The target was homoserine dehydrogenase from a Gammaproteobacteria bacterium.

Target sequence: MSDIPIMSIEDVETACYLRMNALDQPGVLAEVSEVFAQHNISLEAVLQKEPAEGADKVHLVLLTKKVTESNINAAIAEVESFDEIEGSVARIRLEHLD

Starting antibody Fv, numbered sequentially along each chain: VH: QVQLQESGPGLVAPSQSLSITCTVSGFSLTSDIVNWVRQPPGKGLEWLGMILILGSASYNSALKSRLSISKDNSKSQVFLKMNSLHTDDTARYYCARLHSFIMDYWGQGTTVTVSS VL: DIVLTQSPASLSASVGETVTITCRASGNIGDTLAWYQQKQGKSPQLLVYYADELEDGVPSRFSGSGSGTQYSLKINSLQPDDFGSYYCQHHKDNVVTFGGGTKLEIK

Predicted starting complex, target first:
């Protein structure tokens, strides 16, 4: 038996670059931000990119501060469950996990 | 205006190393990711890797053992190094900006020929 | 890792025709898919991003569509300037992938 705990990959911290496609309606950014806050994730930057004229969606791009894999995965899963969020959240990790 | 420009050696012998510099302007390397992409003559585009905002790099897994990507934020330069060159590494090498998950601006590319 | 399969690999069409190029992903890639045009001897040029958003300055006869694993680039009323190669591209989990390309020749 090991007397020393082995650090799980879920405890590794990385900063993340995220993108999601959201309905263009009031309060969606605030709802997304609240999810990140509830999972103890600080945001470094937020960009809302407008699509072409006539589209009913907006593109949200987020840069997080360092966050554990378990926390970011939980936050992404919760955001992906919103009716206001179309499809999956795209992610680029800004540091290698290994 | 956003611009990227590659500078490389042109001709390199097999088994030697390749070094290419991408000089950028109109954006900061602390805000955007830069990718390296190559295209052998008459073939498609092959992603090599990217330098991330915080200075780590990600690589094409098939080429990872031979690649090194780094940057100097203050000089607005991104560097590609590839070791152990083969004639199959003959290609046009591009750098391209990734901004908001969009690879929107490309350099004009630099041709590298690997030949004895 | 995700594989992008473009079809057809090559295509000949006349000016004024409508053509569609497809890109199939080996797994769900969401909206992080782009289309590029590359003319002989030139750098790739962005046409479509986020699957269906047209880049500024691109003629409206180009359009992207699709979701999940099936994506298309449509070119209405083909013009002589449209010949060249077309590539789809996505990124997931710090990996960028290009499709194999489609060469469009105008008769």
């Amino acid at each position: 038996m090991s007397d020393i705990p082995i650090m799980s990959i879920e405890d590794v911290e990385t900063a993340c670059y995220l993108r999601m496609n959201a309905l263009d309606q009031p309060g969606v950014l605030a709802e997304v931000s609240e999810v990140f806050a509830q999972h103890n994730i600080s945001l470094e930057a937020v960009l809302q990119k407008e699509p072409a004229e006539g589209a009913d969606k907006v593109h949200l791009v987020l840069l997080t501060k360092k966050v554990t894999e378990s926390n970011i995965n939980a936050a992404i899963a919760e955001v992906e469950s919103f009716d206001e969020i179309e499809g999956s959240v795209a992610r680029i990790r800004l540091e290698h996990l290994d | 205006q956003v611009q990227l420009q590659e500078s490389g050696p042109g001709l390199v012998a097999p088994s030697q190393s390749l070094s290419i510099t991408c000089t950028v302007s109109g954006f900061s390397l602390t805000s955007d990711i830069v990718n390296w992409v190559r295209q052998p003559p008459g073939k498609g585009l092959e992603w090599l890797g990217m330098i991330l905002i915080l200075g780590s790099a990600s690589y094409n897994s098939a080429l990872k053992s031979r690649l090194s990507i780094s940057k100097d934020n203050s000089k607005s330069q991104v560097f590609l190094k590839m070791n152990s060159l083969h004639t199959d590494d003959t290609a046009r090498y591009y750098c391209a900006r990734l901004h908001s998950f969009i690879m929107d601006y490309w350099g004009q590319g630099t041709t590298v020929t690997v030949s004895s | 890792d995700i594989v992008l399969t473009q079809s057809p690999a090559s295509l000949s069409a006349s000016v004024g025709e409508t053509v569609t190029i497809t890109c199939r992903a080996s797994g769900n890639i969401g909206d992080t898919l782009a289309w590029y045009q590359q003319k002989q001897g030139k750098s790739p040029q962005l046409l479509v991003y986020y699957a269906d958003e047209l880049e500024d300055g691109v003629p409206s006869r180009f359009s992207g569509s699709g979701s999940g694993t099936q994506y298309s680039l449509k070119i209405n009323s083909l013009q002589p300037d449209d010949f060249g190669s077309y590539y789809c591209q996505h990124h997931k989990d710090n990996v960028v992938t290009f499709g194999g390309g489609t060469k469009l020749e105008i008769k």

All structures and binding effects here were predicted by computation, and none is an experimental result.

## Design 1

When heavy-chain isoleucine 102 to glutamine was introduced, the predicted complex was much weaker. Ile102 had rested against target Lys49, and the variant had no reliable pose. A nonpolar side chain may suit the hydrocarbon stem of that lysine better than an amide.

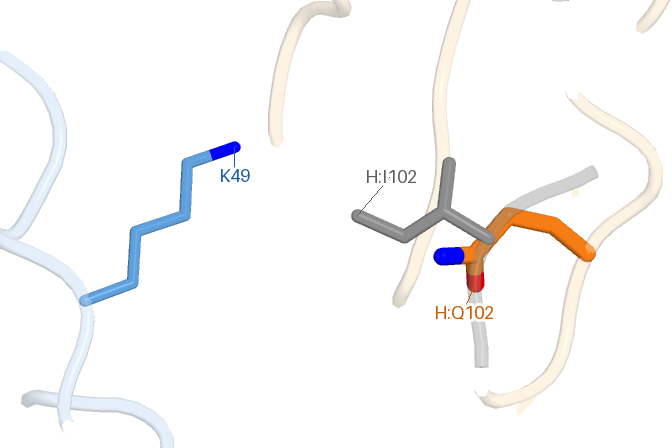
Heavy-chain isoleucine 102 to glutamine beside target Lys49, with the old side chain gray, the new one orange and target residues blue. The close-ups each come from a single predicted structure, whose polar contacts are dashed; a bond that most other predictions lack is treated as absent in the text.

## Design 2

Heavy-chain isoleucine 53 to leucine was tried, and modelled binding rose. Both side chains packed against target Leu94, but heavy-chain Ser56 now hydrogen-bonded to that residue's backbone. Moving the branch point away from the main chain may have let CDR-H2 settle better. This became the baseline.

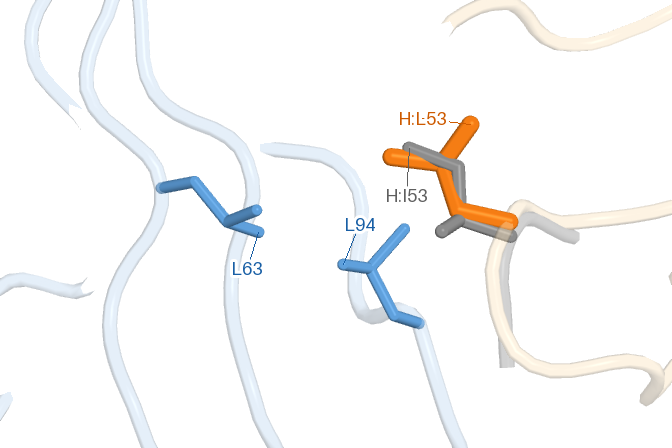
Heavy-chain isoleucine 53 to leucine, with target Leu63 and Leu94.

## Design 3

With heavy-chain serine 58 to lysine and light-chain glycine 30 to histidine, aspartate 31 to glutamine and aspartate 93 to glutamine, the binder appeared in prediction to bind far less tightly. No dependable pose emerged. The aspartates had formed salt bridges with target Arg19 and Arg93, respectively, and Ser58 had hydrogen-bonded to target His96. Losing both negative charges was a plausible cause, though no replacement was isolated.

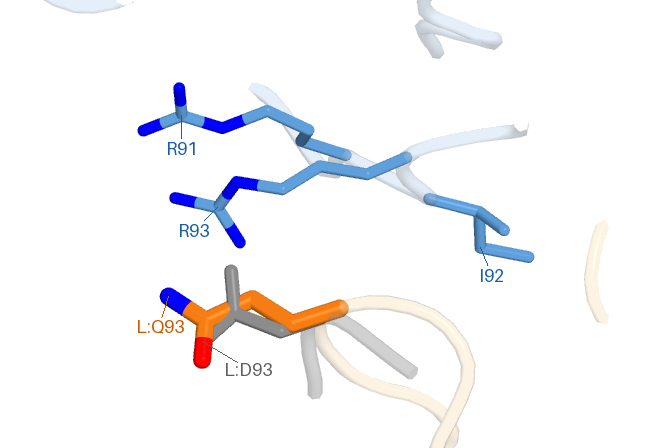
Light-chain aspartate 93 to glutamine, laid onto the baseline pose, with target Arg91, Ile92 and Arg93.

## Design 4

With light-chain tyrosine 50 to arginine, the binder was expected to bind much less avidly. The tyrosine ring had lain against target Arg19 and His59, whereas the variant could not be placed with confidence. A positive charge beside Arg19 was probably unwelcome.

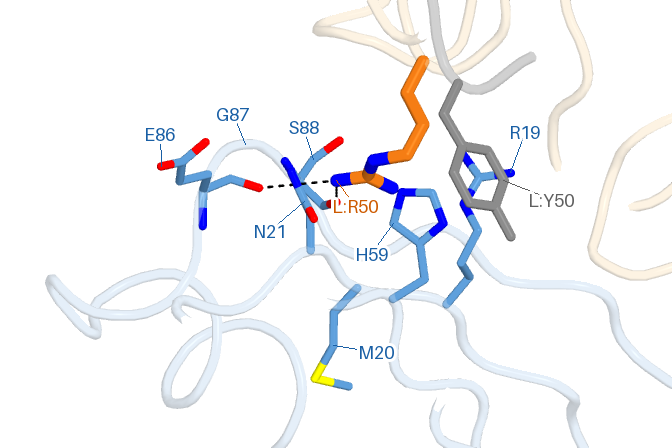
Light-chain tyrosine 50 to arginine, with target residues including Arg19, Asn21 and His59.

## Design 5

For the variant combining heavy-chain isoleucine 33 to valine, leucine 54 to asparagine and serine 100 to glycine with light-chain threonine 32 to tryptophan, predicted engagement waned sharply. Trp32 reached target Ala90 and Ile92, and Gly100 kept the backbone hydrogen bond to target Tyr17. However, Val33 lost the packing on target Tyr17 and Ile92, and Asn54 that on target Leu94. The added bulk apparently did not compensate for thinner hydrophobic contact elsewhere.

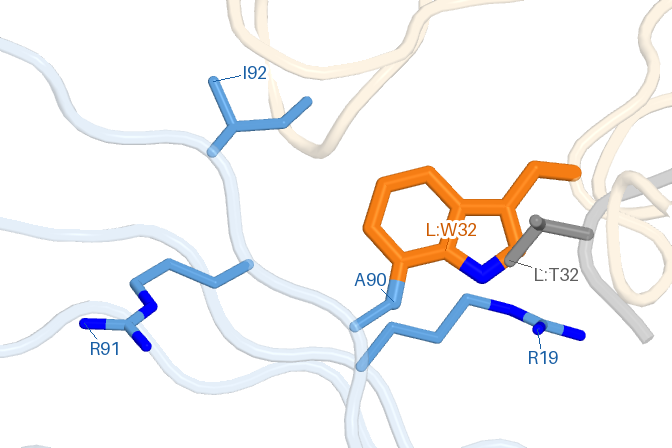
Light-chain threonine 32 to tryptophan, with target Arg19, Ala90, Arg91 and Ile92.

## Design 6

When heavy-chain serine 100 to leucine was introduced with light-chain glycine 30 to aspartate, histidine 91 to valine and asparagine 94 to aspartate, the modelled complex was about as tight as the baseline, which was kept. Leu100 traded the hydrogen bond to target Tyr17 for packing on target Leu47, while Asp30 and Val91 met target Ala90 and Ile92, respectively. Asp94 lost contact with Ile92, and light-chain Asp31 lost its salt bridge. Gains and losses may have cancelled.

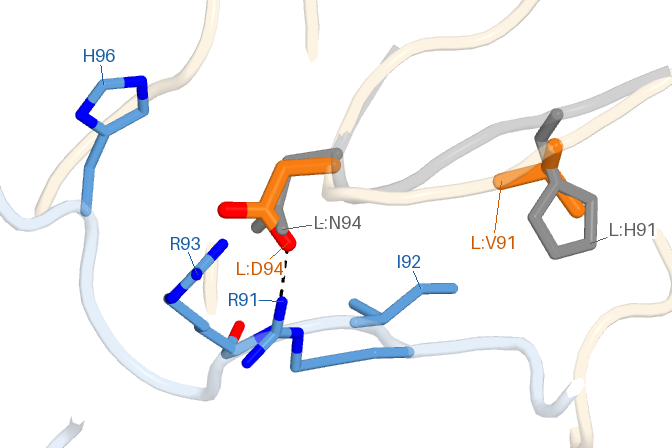
Light-chain asparagine 94 to aspartate and histidine 91 to valine, with target Arg91, Ile92, Arg93 and His96.

## Design 7

Heavy-chain phenylalanine 101 to isoleucine was tried, and modelled binding dropped steeply, leaving no trustworthy pose. The CDR-H3 phenylalanine had spanned two target strands, Tyr17 to Arg19 and Ala90 to Ile92. Hydrophobicity alone seemed insufficient without the broad, flat ring.

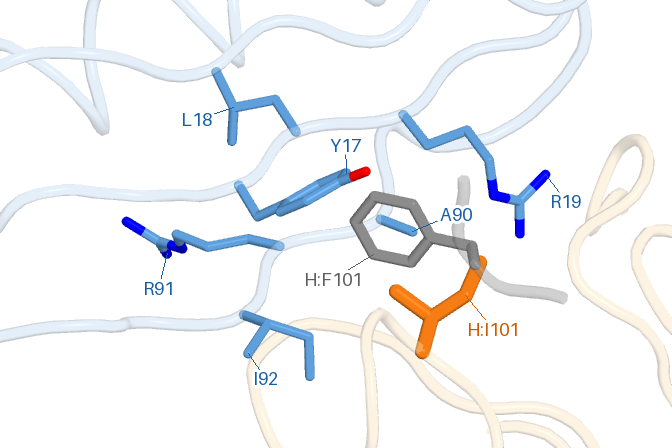
Heavy-chain phenylalanine 101 to isoleucine, with target Tyr17 to Arg19 and Ala90 to Ile92.

## Design 8

With heavy-chain leucine 54 to histidine, the binder appeared in prediction to bind more tightly. Leucine had packed against target Leu94 and Glu95, while histidine hydrogen-bonded to Glu95. A polar partner probably suited that acidic loop residue, even though heavy-chain Ser56 lost its hydrogen bond. This became the baseline.

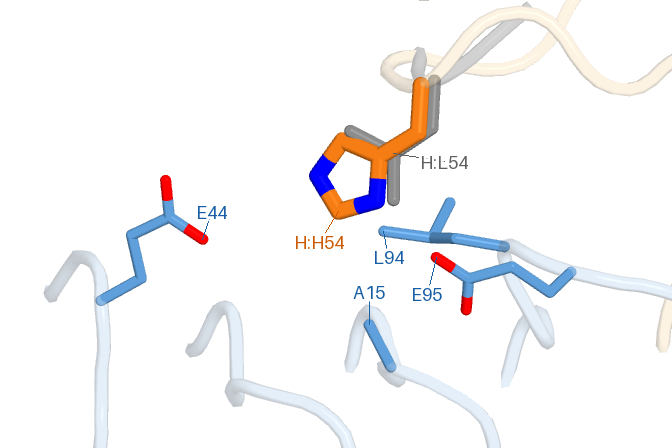
Heavy-chain leucine 54 to histidine, with target residues including Leu94 and Glu95.

## Design 9

With light-chain lysine 92 to aspartate, the binder was expected to bind less avidly. Lysine had made no lasting contact, whereas aspartate touched target Ala90 and hydrogen-bonded to the backbone of target Arg91. Heavy-chain Leu53 lost contact with target Leu63, but the contacts did not clearly explain the decline.

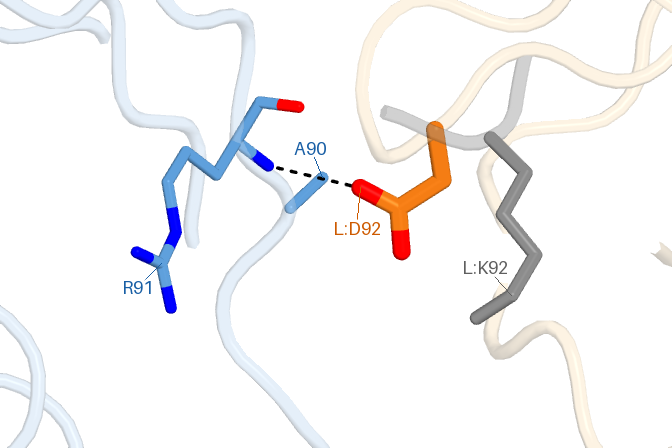
Light-chain lysine 92 to aspartate, with target Ala90 and Arg91.

## Design 10

For the light-chain aspartate 31 to isoleucine variant, predicted engagement fell sharply, and no credible pose was found. Isoleucine could provide neither the salt bridge to target Arg19 nor the hydrogen bond to target Asn21, suggesting that this patch needed a polar, preferably acidic, partner.

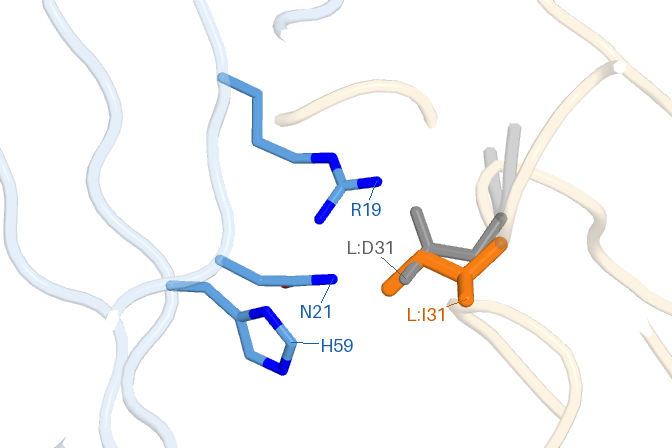
Light-chain aspartate 31 to isoleucine, laid onto the baseline pose, with target Arg19, Asn21 and His59.

## Design 11

When light-chain asparagine 94 to leucine was introduced, the predicted complex was far weaker and its pose uncertain. Asparagine had packed against target Ile92 and Arg93 and hydrogen-bonded to the Arg93 backbone. Leucine's side chain cannot form such a bond, which probably mattered.

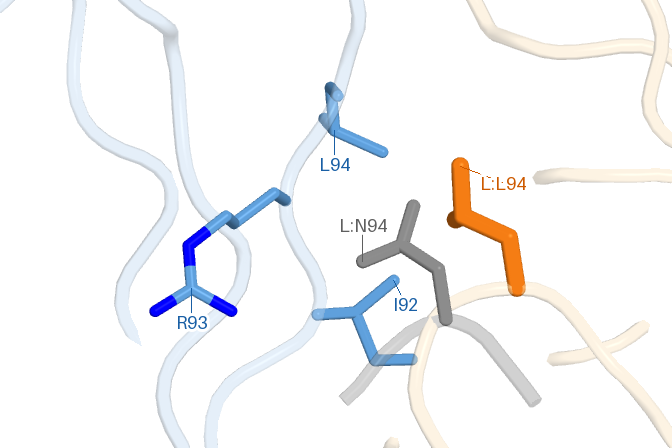
Light-chain asparagine 94 to leucine, with target Ile92, Arg93 and Leu94.

## Design 12

Heavy-chain leucine 52 to valine and phenylalanine 101 to methionine were tried with light-chain tyrosine 50 to tryptophan and asparagine 94 to aspartate, and modelled binding dropped greatly. The pose shifted. Val52 still touched target Leu94, Met101 kept most of the ring's neighbours, Trp50 spread onto target Leu47, Lys49 and Val61, and Asp94 formed a salt bridge with target Arg93. Heavy-chain Ile33, Leu53 and Ser100 each lost a contact. The new contacts did not translate into a better fit, and no single replacement could be blamed.

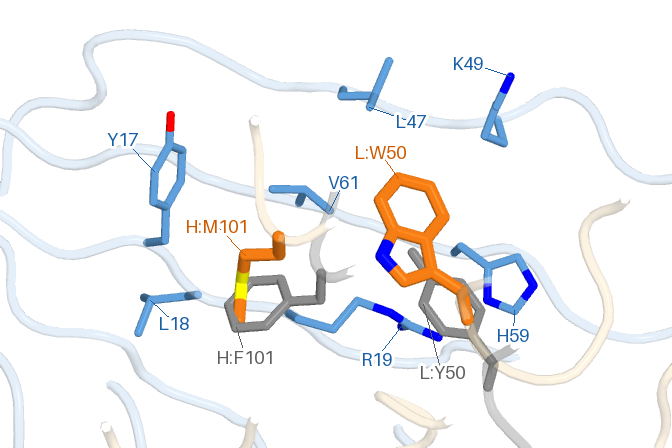
Heavy-chain phenylalanine 101 to methionine and light-chain tyrosine 50 to tryptophan, with target residues including Tyr17, Arg19, Leu47 and His59.

## Design 13

With light-chain asparagine 94 to aspartate alone, the binder appeared in prediction to bind less tightly. Aspartate hydrogen-bonded to target His96, giving up the contacts with target Ile92 and Arg93. It had reached the Arg93 backbone in designs 6 and 12, but never kept the Ile92 packing, so the neutral amide seemed the better fit.

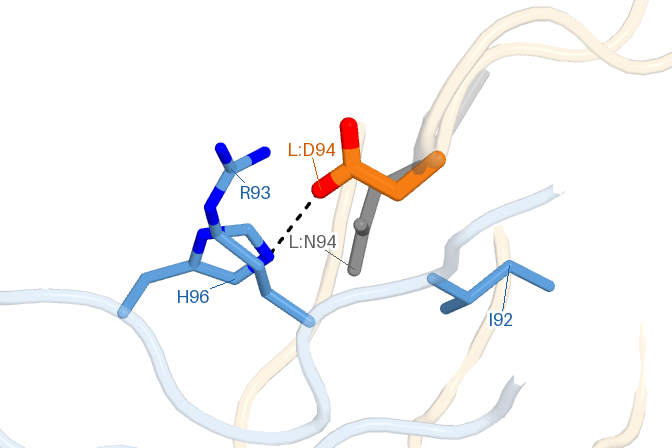
Light-chain asparagine 94 to aspartate, with target Ile92, Arg93 and His96.

## Design 14

With heavy-chain phenylalanine 101 to aspartate, the binder was expected to bind far less avidly. Aspartate gained a hydrogen bond to target Tyr17 and a salt bridge to target Arg19, but lost target Leu18 and Ala90 to Ile92. Charge pairing apparently could not replace aromatic packing across both strands.

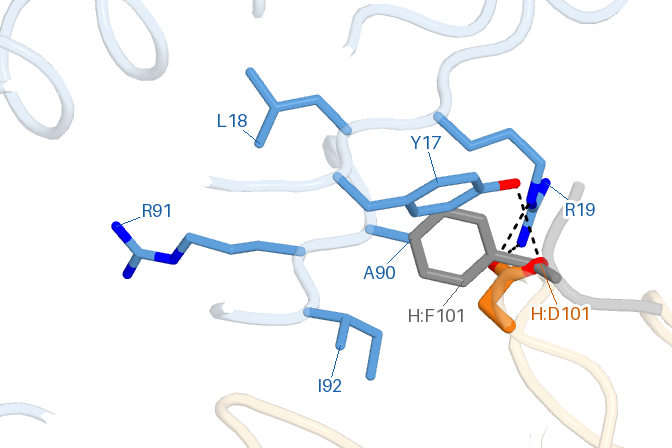
Heavy-chain phenylalanine 101 to aspartate, with target Tyr17 to Arg19 and Ala90 to Ile92.

## Design 15

For the variant combining heavy-chain isoleucine 33 to methionine, leucine 98 to tyrosine and isoleucine 102 to tryptophan with light-chain aspartate 31 to serine, predicted engagement waned severely. There was no reliable pose. Ile33 had packed on target Tyr17 and Ile92, Leu98 had grazed Ile92, and Ile102 had met target Lys49. Crowding by larger side chains, loss of the Asp31 salt bridge, or both could have been responsible.

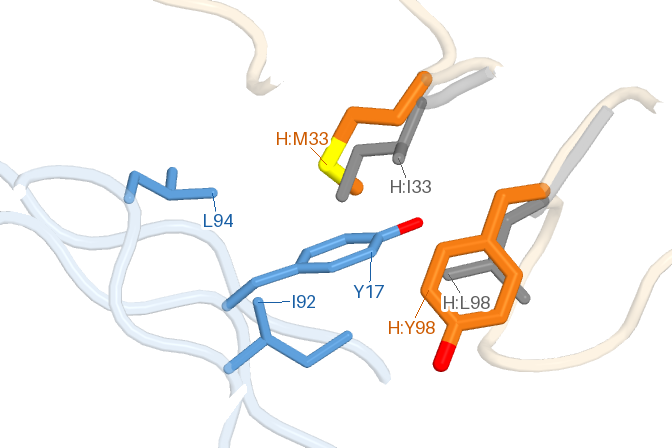
Heavy-chain isoleucine 33 to methionine and leucine 98 to tyrosine, laid onto the baseline pose, with target Tyr17, Ile92 and Leu94.

## Design 16

When light-chain glutamate 53 to glycine was introduced, the modelled complex was weaker. Glutamate had hydrogen-bonded to target His59, and glycine made no persistent contact. That missing bond was the likeliest explanation.

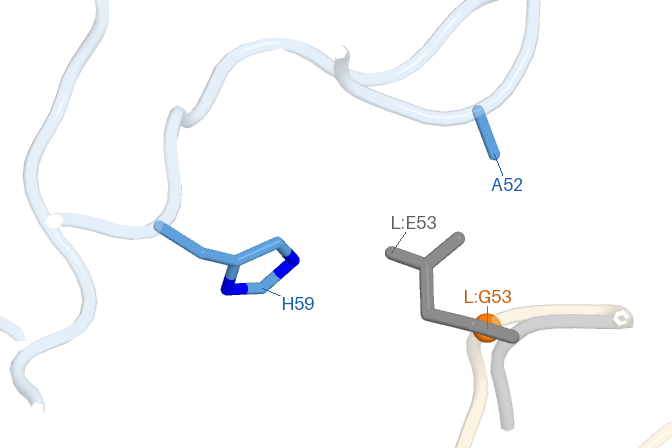
Light-chain glutamate 53 to glycine, with target Ala52 and His59.

## Design 17

Heavy-chain serine 31 to asparagine, histidine 54 to glycine and serine 100 to tyrosine were tried with light-chain glycine 30 to asparagine, and modelled binding rose. The pose shifted. Tyr100 exchanged a backbone hydrogen bond for packing across target Tyr17, Leu47, Val61 and Leu63, a largely hydrophobic surface suited to a ring. Gly54 bonded to target Glu95 backbone to backbone. Asn30 hydrogen-bonded to target Arg19, Asn21 and Ser88, where glycine had made no stable contact. Heavy-chain position 31 stayed out of contact, while heavy-chain Ile33 moved from Tyr17 and Ile92 to target Leu94. All four replacements were kept, though their separate contributions were unknown.

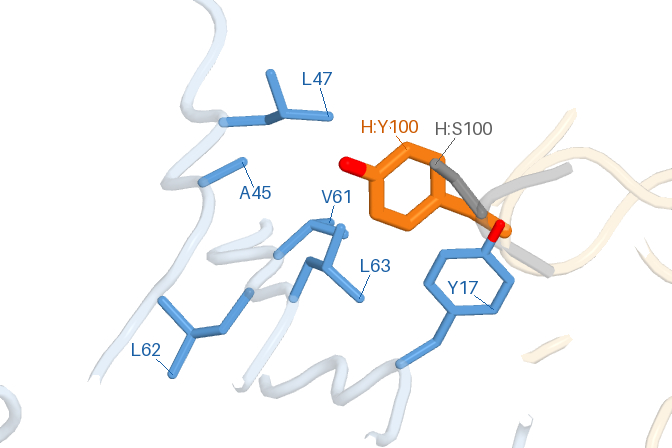
Heavy-chain serine 100 to tyrosine, with the old binder laid onto the new pose and target residues including Tyr17, Leu47, Val61 and Leu63.

## What the predictions favored

Design 17 was the best overall, with a confidently modelled interface and much stronger predicted binding than the start. It carried heavy-chain Asn31, Leu53, Gly54 and Tyr100, and light-chain Asn30.

Final sequence: VH: QVQLQESGPGLVAPSQSLSITCTVSGFSLTNDIVNWVRQPPGKGLEWLGMILLGGSASYNSALKSRLSISKDNSKSQVFLKMNSLHTDDTARYYCARLHYFIMDYWGQGTTVTVSS VL: DIVLTQSPASLSASVGETVTITCRASGNINDTLAWYQQKQGKSPQLLVYYADELEDGVPSRFSGSGSGTQYSLKINSLQPDDFGSYYCQHHKDNVVTFGGGTKLEIK

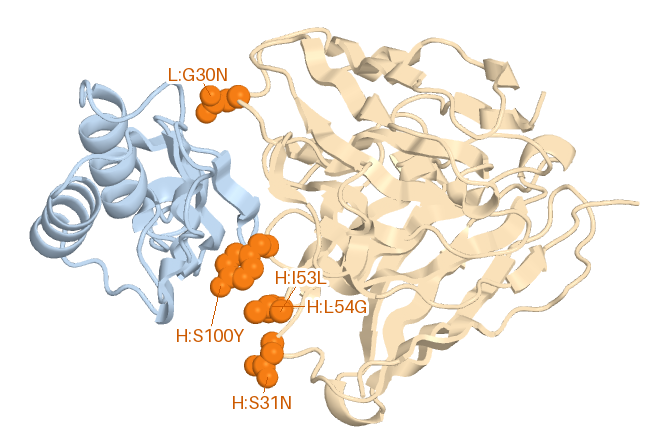
The whole final complex, with the target pale blue, the binder pale orange and side chains differing from the start as orange spheres.

The predictions favored aromatic rings on the target's strands: heavy-chain Phe101 across Tyr17 to Arg19 and Ala90 to Ile92, and light-chain Tyr50 against Arg19 and His59. Heavy-chain Tyr100 over target Leu47, Val61 and Leu63 fitted this pattern, although it was never tested alone. The target's Leu94 to Leu97 loop suited leucines at heavy-chain 52 and 53, with a hydrogen bond from position 54 to Glu95.

Around that core, the models favored polar light-chain partners: Asn30 and Asp31 near target Arg19 and Asn21, Glu53 by target His59, and Asp93 and Asn94 at target Arg93. They disfavored removing the ring at heavy-chain 101, glutamine for heavy-chain Ile102, a positive charge at light-chain 50, hydrophobic side chains at light-chain 31 or 94, aspartate at light-chain 92 or 94, and glycine at light-chain 53.